Designing a nanobody against a bacterial AMMECR1 domain-containing protein

The target, an AMMECR1 domain-containing protein: MLNQEEQQKLLNICKQTVEEYIKNNNILDWQIDDQNLNAHMGAFVSIYNKKELRGCVGMIKPQKPLWQTICDIAIAAATEDNRFISIQKDELIDLTYEINVLSVPKKINNWQDIILGIHGVIIKKGFRSGVFLPGVAADTGWGLEEFLSQLCYQKADLPPDAYKNDPEVEISIFTTQIIK

The starting nanobody, numbered sequentially along its chain: DVQLVESGGGLVNPGGSLRLSCAASGRSISDYTLGWFRQAPGKEREFVVAINQNGRTVDAVSLEGRFTISRDNAKNTVYLQINSLRPEDTAVYYCASQDPDYLFISRNPRFYDYWGQGTLVTVSS

Predicted structure:
């Protein structure tokens, strides 16, 4: 768990990295000695322009320190989310950032152990995979079975009932710390 | 580590078609996002097209859909079909793989870890 100072530092790294990249096509160097910011934790970065989503990307199992992962995915959220054009210089003043720091995913044997609103879920079969963050259930109003059906169908390109009917499907859960 | 080797380049006439192959070894590519990039003489390396493990693709809009990526996980191979070739398509074409734990398909070479040596495509004028 990150304390308030660590959270604020991570947000600052995220914001300054995006601003410098968009303004100057430059990637900032950081000197980070903090143990938790150097831990290998997954994360998502979400960027909003006046409360409208402008980009969101993530990394589940990084091989890099958290601060470096944030630098990489912040740039990607700004420029690589194919639902949106790249963030423009004139938008920078209006941007806000949200970071979700992920716990290490834990495989579960029973999909019914998933707690909506608390657990993020990873579903995987062979090379097919998909992920929902914990907040998706609240945003959609879905119950558990519909949530998992949509995860299978929309995110993993699997049959909607694969989470309960396919013994080769692996399900993992995680929690998030939201930083904004 | 994954090793990538491109093949299928050569000299072609304008309006022709060409199919490039990218053979992978060392690891299965089934979990990876794979992309094609190209570099014309005197120019920067540019994104062409990529495909993720689920089969979702992203292409460069400026190339007008003339470039199609496909993958054959059983052969551990990725293909680039190039149609309606033009002289400006002359370039060295590179295959590259993106870390499978990223949850986006990148168009930026900085997010690709493993690269082939490239194969030259020359379109006569």
């Amino acid at each position: 768990m990150l304390n308030q100072e660590e959270q604020q530092k991570l947000l600052n790294i995220c914001k300054q990295t995006v601003e410098e990249y968009i303004k100057n096509n430059n990637i900032l160097d950081w000197q980070i000695d903090d143990q938790n910011l150097n831990a290998h934790m997954g994360a998502f970065v979400s960027i909003y322009n006046k409360k409208e989503l402008r980009g969101c990307v993530g990394m589940i199992k990084p091989q890099k320190p958290l601060w470096q992962t944030i630098c990489d995915i912040a740039i990607a959220a700004a420029t690589e989310d194919n639902r949106f054009i790249s963030i423009q210089k004139d938008e920078l003043i209006d941007l806000t950032y949200e970071i979700n720091v992920l716990s290490v995913p834990k495989k579960i044997n029973n999909w019914q152990d998933i707690i909506l609103g608390i657990h993020g879920v990873i579903i995987k079969k062979g090379f097919r995979s998909g992920v929902f963050l914990p907040g998706v259930a609240a945003d959609t109003g879905w119950g558990l079975e519909e949530f998992l059906s949509q995860l299978c169908y929309q995110k993993a390109d699997l049959p909607p009932d694969a989470y309960k009917n396919d013994p080769e499907v692996e399900i993992s859960i995680f929690t998030t710390q939201i930083i904004k | 580590d994954v090793q990538l080797v491109e093949s299928g380049g050569g000299l072609v006439n304008p309006g022709g078609s060409l199919r490039l192959s990218c053979a992978a070894s060392g690891r299965s590519i089934s979990d990876y996002t794979l992309g094609w990039f190209r570099q014309a003489p005197g120019k920067e390396r540019e994104f062409v097209v990529a495909i993720n493990q689920n089969g979702r693709t992203v292409d460069a809009v400026s190339l007008e859909g003339r470039f199609t990526i496909s993958r054959d996980n059983a052969k551990n191979t990725v293909y680039l079909q190039i149609n309606s070739l033009r002289p400006e398509d002359t370039a060295v074409y590179y295959c590259a793989s993106q870390d499978p734990d990223y949850l986006f398909i990148s168009r930026n070479p900085r997010f690709y870890d493993y690269w082939g040596q490239g194969t030259l495509v020359t379109v006569s004028s």

All structures and outcomes here are a model's predictions, plausible but untested by experiment.

Round 1. The swap is Q53L, in the binder's CDR2. Q53 rests against target F127 and hydrogen-bonds to target S129. The binder with Q53L should bind less avidly than the starting design, which remains the current lead. The model cannot place the variant reliably. Leucine has no polar group to offer S129, a likely reason for the loss.

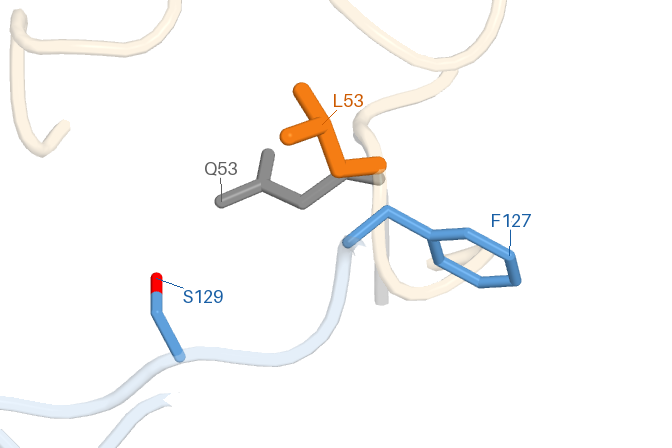
Q53L near target F127 and S129, with the old side chain gray, the new one orange and target residues blue. Throughout, dashed lines are the polar contacts of just the one model drawn; the text follows the consensus of the predictions, so the two can differ.

Round 2. The swap is N108D, in CDR3. N108 hydrogen-bonds to target Y21 and, through its backbone, to target E80. The variant's affinity probably stays level with the current lead, which is retained. D108 keeps the backbone bond, loses Y21 and brings a like charge close to E80. The asparagine side chain thus seems dispensable.

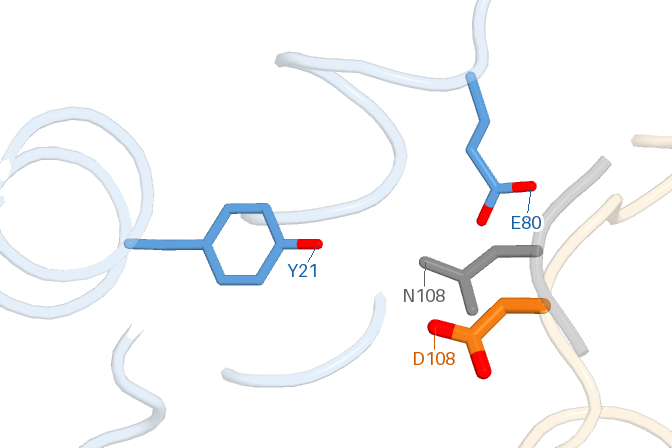
N108D with target Y21 and E80.

Round 3. The swap is N54H, in CDR2. N54 hydrogen-bonds to the target backbone at S129 and K155. The predicted verdict on binding is much worsened, and the swap is dropped. No dependable binding geometry emerges. Backbone partners have little freedom to adjust, so a bulkier ring probably cannot make the bonds that the compact amide does.

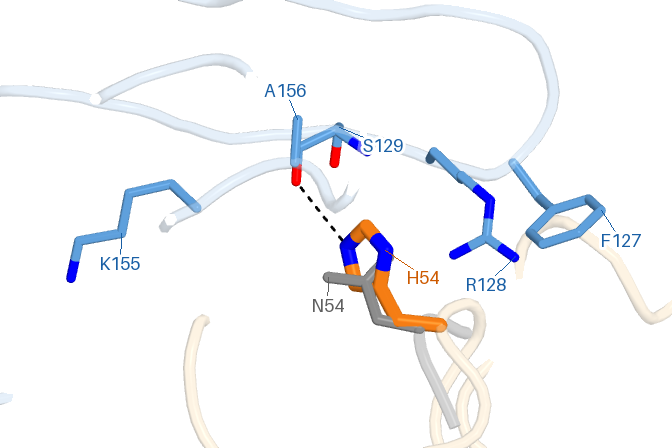
N54H with target F127, R128, S129, K155 and A156.

Round 4. The swap is S106G, in CDR3, where the serine hydrogen-bonds to target E80. The binder with S106G should bind more avidly than the current lead, and it takes over that role. G106 only grazes E80, while binder F111 shifts its packing from target D72 to E80. Glycine may let the loop settle more comfortably, repaying the lost hydrogen bond.

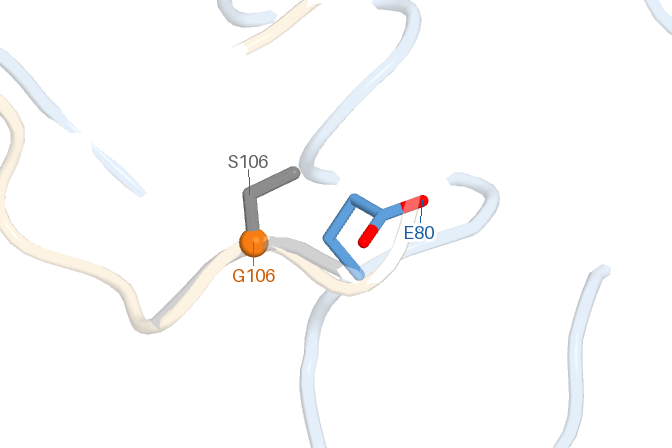
S106G with target E80.

Round 5. The swap is R56K, in CDR2. R56 hydrogen-bonds to the backbone of target Q154. The variant's affinity probably matches that of the current lead, so arginine stays. K56 makes no lasting contact with the target, which suggests that the bond to Q154 is worth little.

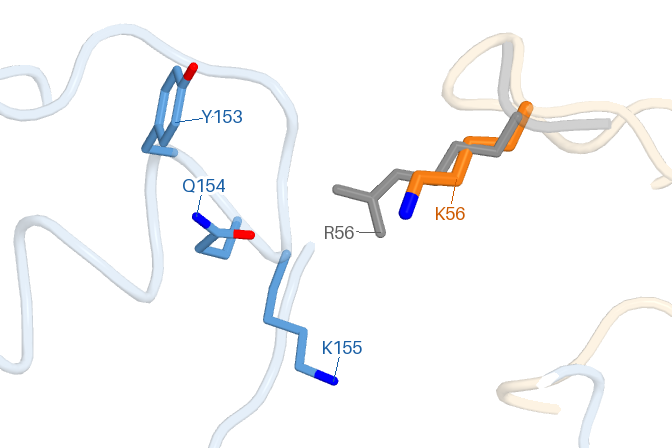
R56K with target Y153, Q154 and K155.

Round 6. The swap is Y102V, in CDR3. Y102 lies against target M59, D72 and I73 and hydrogen-bonds to D72. The computed verdict is that binding is greatly worsened, and the lead stands. V102 reaches only M59, and binder N54 and R56 lose their bonds to target S129 and Q154. Valine is probably too short to fill the site, and the disturbance seems to spread to CDR2.

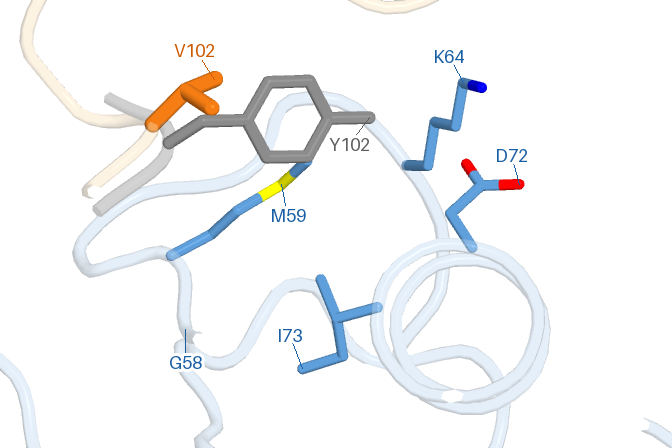
Y102V with target G58, M59, K64, D72 and I73.

Round 7. The swap is F111L, in CDR3. F111 sits against A76 and E80 on a target helix. The binder with F111L should bind far less avidly than the current lead, so it is set aside. L111 contacts target D72 instead, and binder N54 and R56 lose their bonds to the target backbone. The broad ring probably seats the nanobody on the helix in a way that leucine cannot.

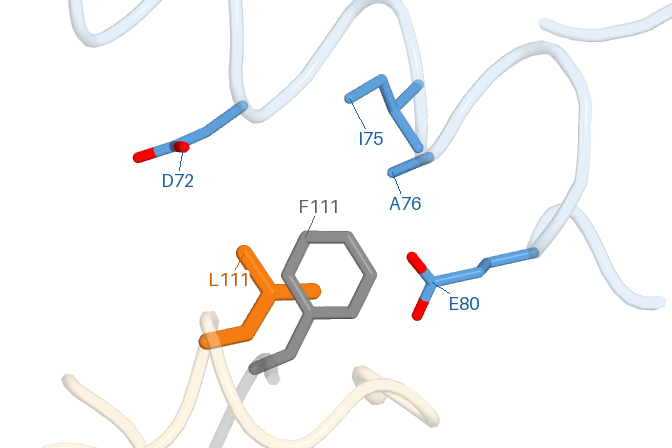
F111L with target D72, I75, A76 and E80.

Round 8. The swap is L103F, in CDR3. L103 contacts target F44, G58 and I60, and forms a backbone-to-backbone hydrogen bond with G58. The variant's affinity probably sinks below the current lead, and leucine is kept. F103 preserves that bond and reaches target V131, but gives up side-on packing with G58, while binder Y102 loses its packing on target D72. The ring may be too bulky here.

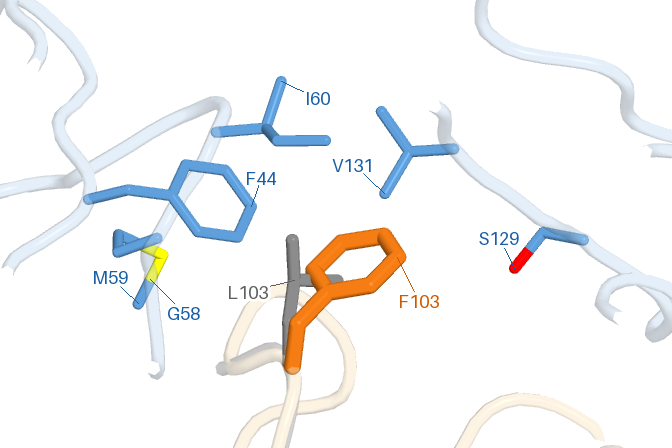
L103F with target F44, G58, M59, I60, S129 and V131.

Round 9. The swap is S30G, in CDR1. In the current lead, S30 only brushes target F127. The predicted verdict on binding is improved, and S30G joins S106G in a new lead. G30 touches F127 just as lightly, so the contacts do not explain the gain. Extra backbone freedom is one possibility.

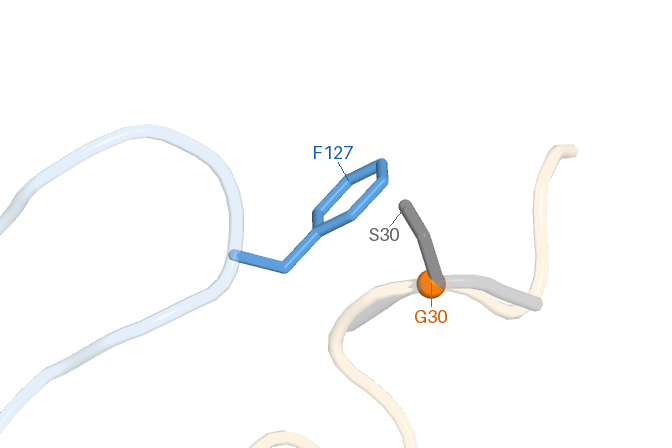
S30G with target F127.

Round 10. The swap is F111L, now on the lead that carries both glycines. F111 still rests on target A76 and E80. The binder with F111L should bind much less avidly than the current lead, which is unchanged. L111 only skims target D72 and E80, and binder Y102, F104 and R110 lose packing on target D72, E80 and I27, respectively. The details differ from round 7, but the ring again appears to support other contacts.

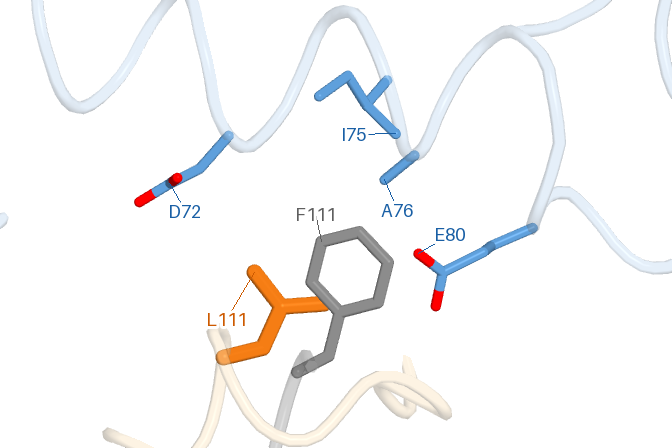
F111L in the S30G+S106G background, with target D72, I75, A76 and E80.

Round 11. The swap is D31Y, in CDR1. D31 makes only glancing contact with target F127. The variant's affinity probably stays level with the current lead, and the swap is not adopted. Y31 does settle against F127, as aromatic rings readily do, but added contact evidently need not mean a better design.

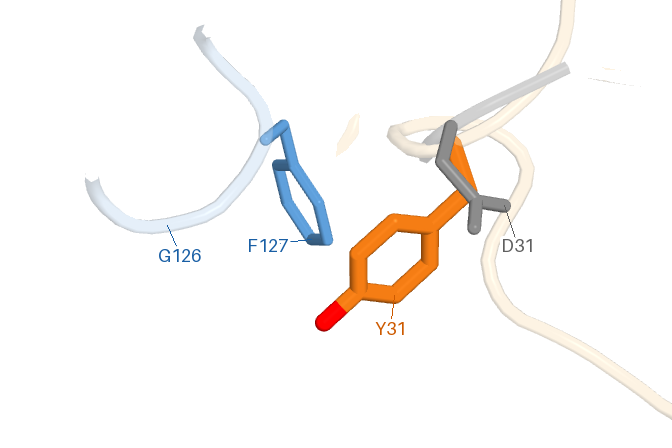
D31Y with target G126 and F127.

Round 12. The swaps are G30R+I105V, in CDR1 and CDR3. G30 grazes target F127, and I105 grazes target E80 and N82. The computed verdict on binding is sharply worsened, and neither swap is kept. R30 still only brushes F127, V105 retains just a light touch on E80, and binder Q53 loses its bond to target S129. That loss may matter, but it cannot be assigned to either swap alone.

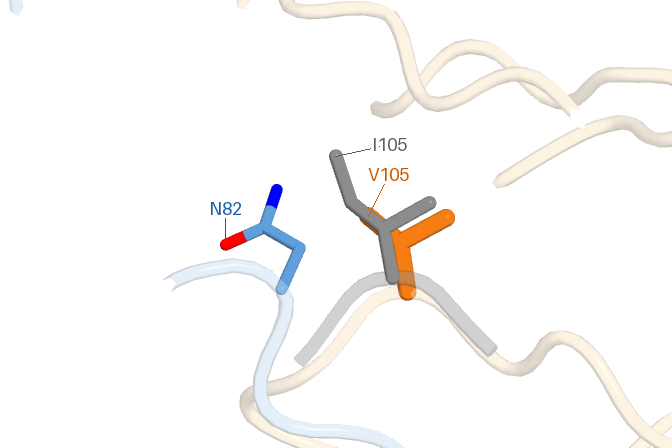
I105V with target N82.

Round 13. The swaps are G55Y+R56E, both in CDR2. G55 has no persistent target contact, and R56 bonds to the backbone of target Q154. The binder with both swaps should bind about as avidly as the current lead, which stays in place. Y55 leans on target R128, while E56 makes no stable contact. The effects could cancel, though round 5 already suggests that the Q154 bond is expendable.

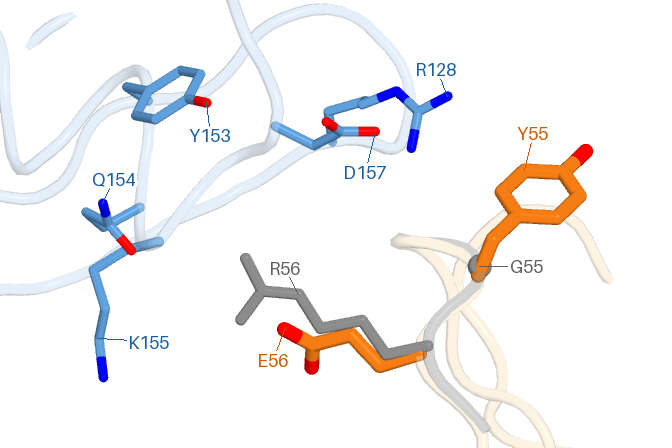
G55Y+R56E with target R128, Y153, Q154, K155 and D157.

Round 14. The swaps are G30V+Y102V. G30 lightly touches target F127, while Y102 covers target M59, D72 and I73 and bonds to D72. The variant's affinity probably falls far below the current lead, and the pair is discarded. The model finds no trustworthy arrangement for the complex. Y102V alone is very costly in round 6 and could account for this, so the effect of G30V is unknown.

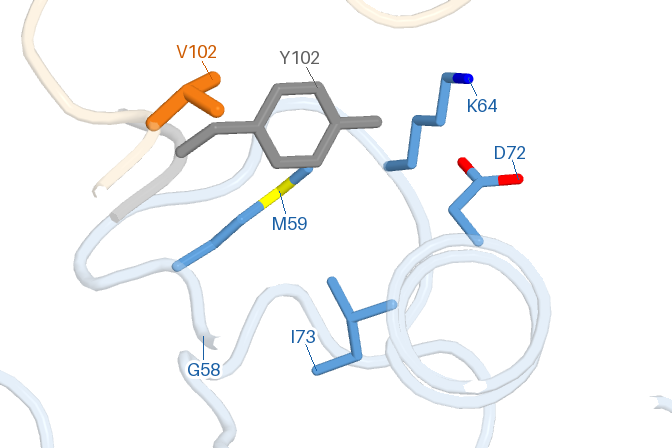
Y102V, from the G30V+Y102V pair, with target G58, M59, K64, D72 and I73.

Round 15. The swap is R107L, in CDR3. R107 lies along target E80, forms a salt bridge with it and bonds to it through the binder backbone. It also hydrogen-bonds to target N82 and the backbone of target T79. The predicted verdict on binding is much worsened, so arginine remains. L107 keeps only the packing and backbone bond with E80. This acidic patch probably needs the positive charge and hydrogen-bond donors that leucine lacks.

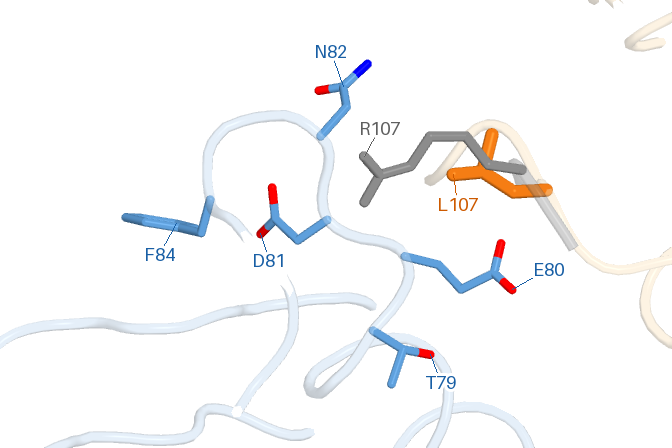
R107L with target T79, E80, D81, N82 and F84.

Round 16. The swap is Y102F, which removes the hydroxyl from the ring that contacts target M59, D72 and I73 and bonds to D72. The binder with Y102F should bind about as avidly as the current lead, so tyrosine is retained. F102 keeps all the packing without the hydrogen bond. Read alongside Y102V, this suggests that the ring matters and the hydroxyl is optional.

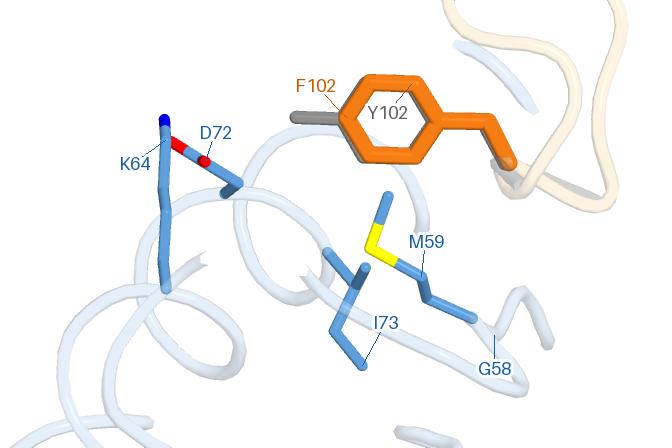
Y102F with target G58, M59, K64, D72 and I73.

Round 17. The swap is G30M, in CDR1, where glycine makes only faint contact with target F127. The variant's affinity probably drops below the current lead, and glycine stays. M30 makes fuller contact with F127, so the contacts do not explain the decline. Since glycine also outperforms serine, the loop may prefer flexibility or minimal bulk here.

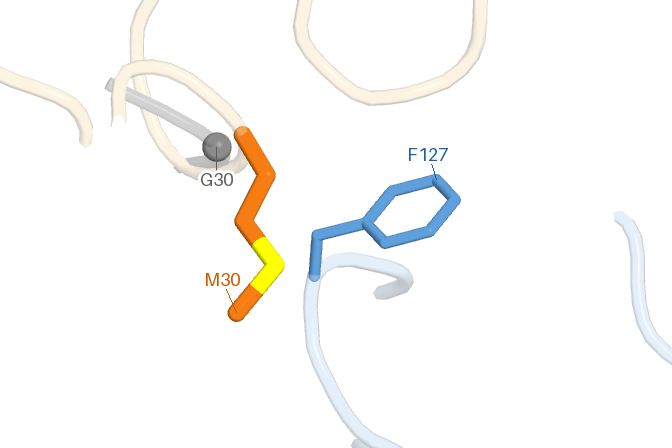
G30M with target F127.

Round 18. The swaps are P100S+L103D, both in CDR3. P100 has no lasting target contact, while L103 contacts target F44, G58 and I60 and pairs with the G58 backbone. The computed verdict on binding is improved, and the pair enters the lead. S100 also stays clear of the target. D103 loses I60 but keeps F44 and G58, backbone bond included, and adds a salt bridge to target K155. Binder Y102 loses target D72, while binder S28, D99 and F111 gain target F127, M59 and D72, respectively. The salt bridge is an attractive explanation, but removing proline may also relax the loop, and neither swap is tested alone.

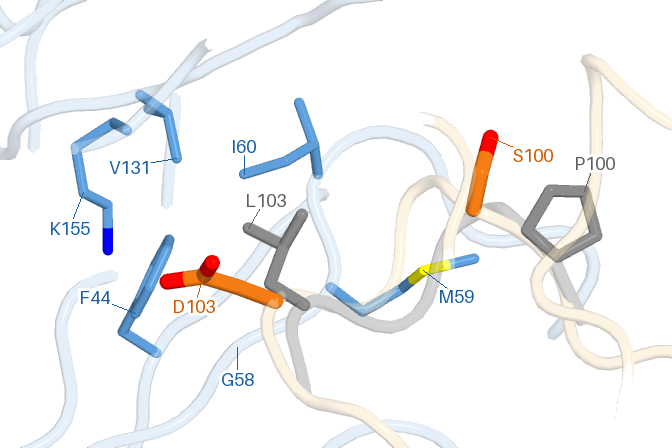
P100S+L103D with target F44, G58, M59, I60, V131 and K155.

The best design overall carries S30G+P100S+L103D+S106G. It is predicted to bind far better than the starting nanobody, and its interface is modelled with confidence.

Its sequence is: DVQLVESGGGLVNPGGSLRLSCAASGRSIGDYTLGWFRQAPGKEREFVVAINQNGRTVDAVSLEGRFTISRDNAKNTVYLQINSLRPEDTAVYYCASQDSDYDFIGRNPRFYDYWGQGTLVTVSS

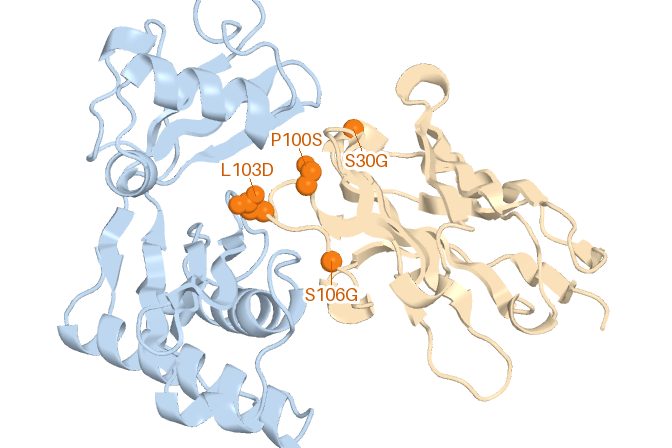
The whole final complex, with the target pale blue, the binder pale orange and side chains that differ from the start as orange spheres.

For this target, the predictions favor an interface carried mainly by CDR3. Binder position 102 wants an aromatic ring, tyrosine or phenylalanine, over target M59 and I73. Position 111 wants phenylalanine against the helix bearing target A76 and E80, and position 107 wants arginine for E80 and the T79 backbone. Binder F104 also lies against target V57, A76 and E80, although no swap tests it. Position 103 pairs its backbone with target G58 and does best as aspartate beside target K155, a result seen only together with P100S.

In CDR2, the predictions favor the amides of binder Q53 and N54, which bond to target S129 and, for N54, the K155 backbone. Glycine is the preferred residue tried at binder positions 30 and 106, while positions 31, 56 and 108 appear tolerant. The changes to avoid are smaller aliphatic side chains in place of the rings at 102 and 111, leucine at 53 or 107, and added bulk at 30, 54 or 103. Extra packing from CDR1 onto target F127 brings no predicted benefit by itself.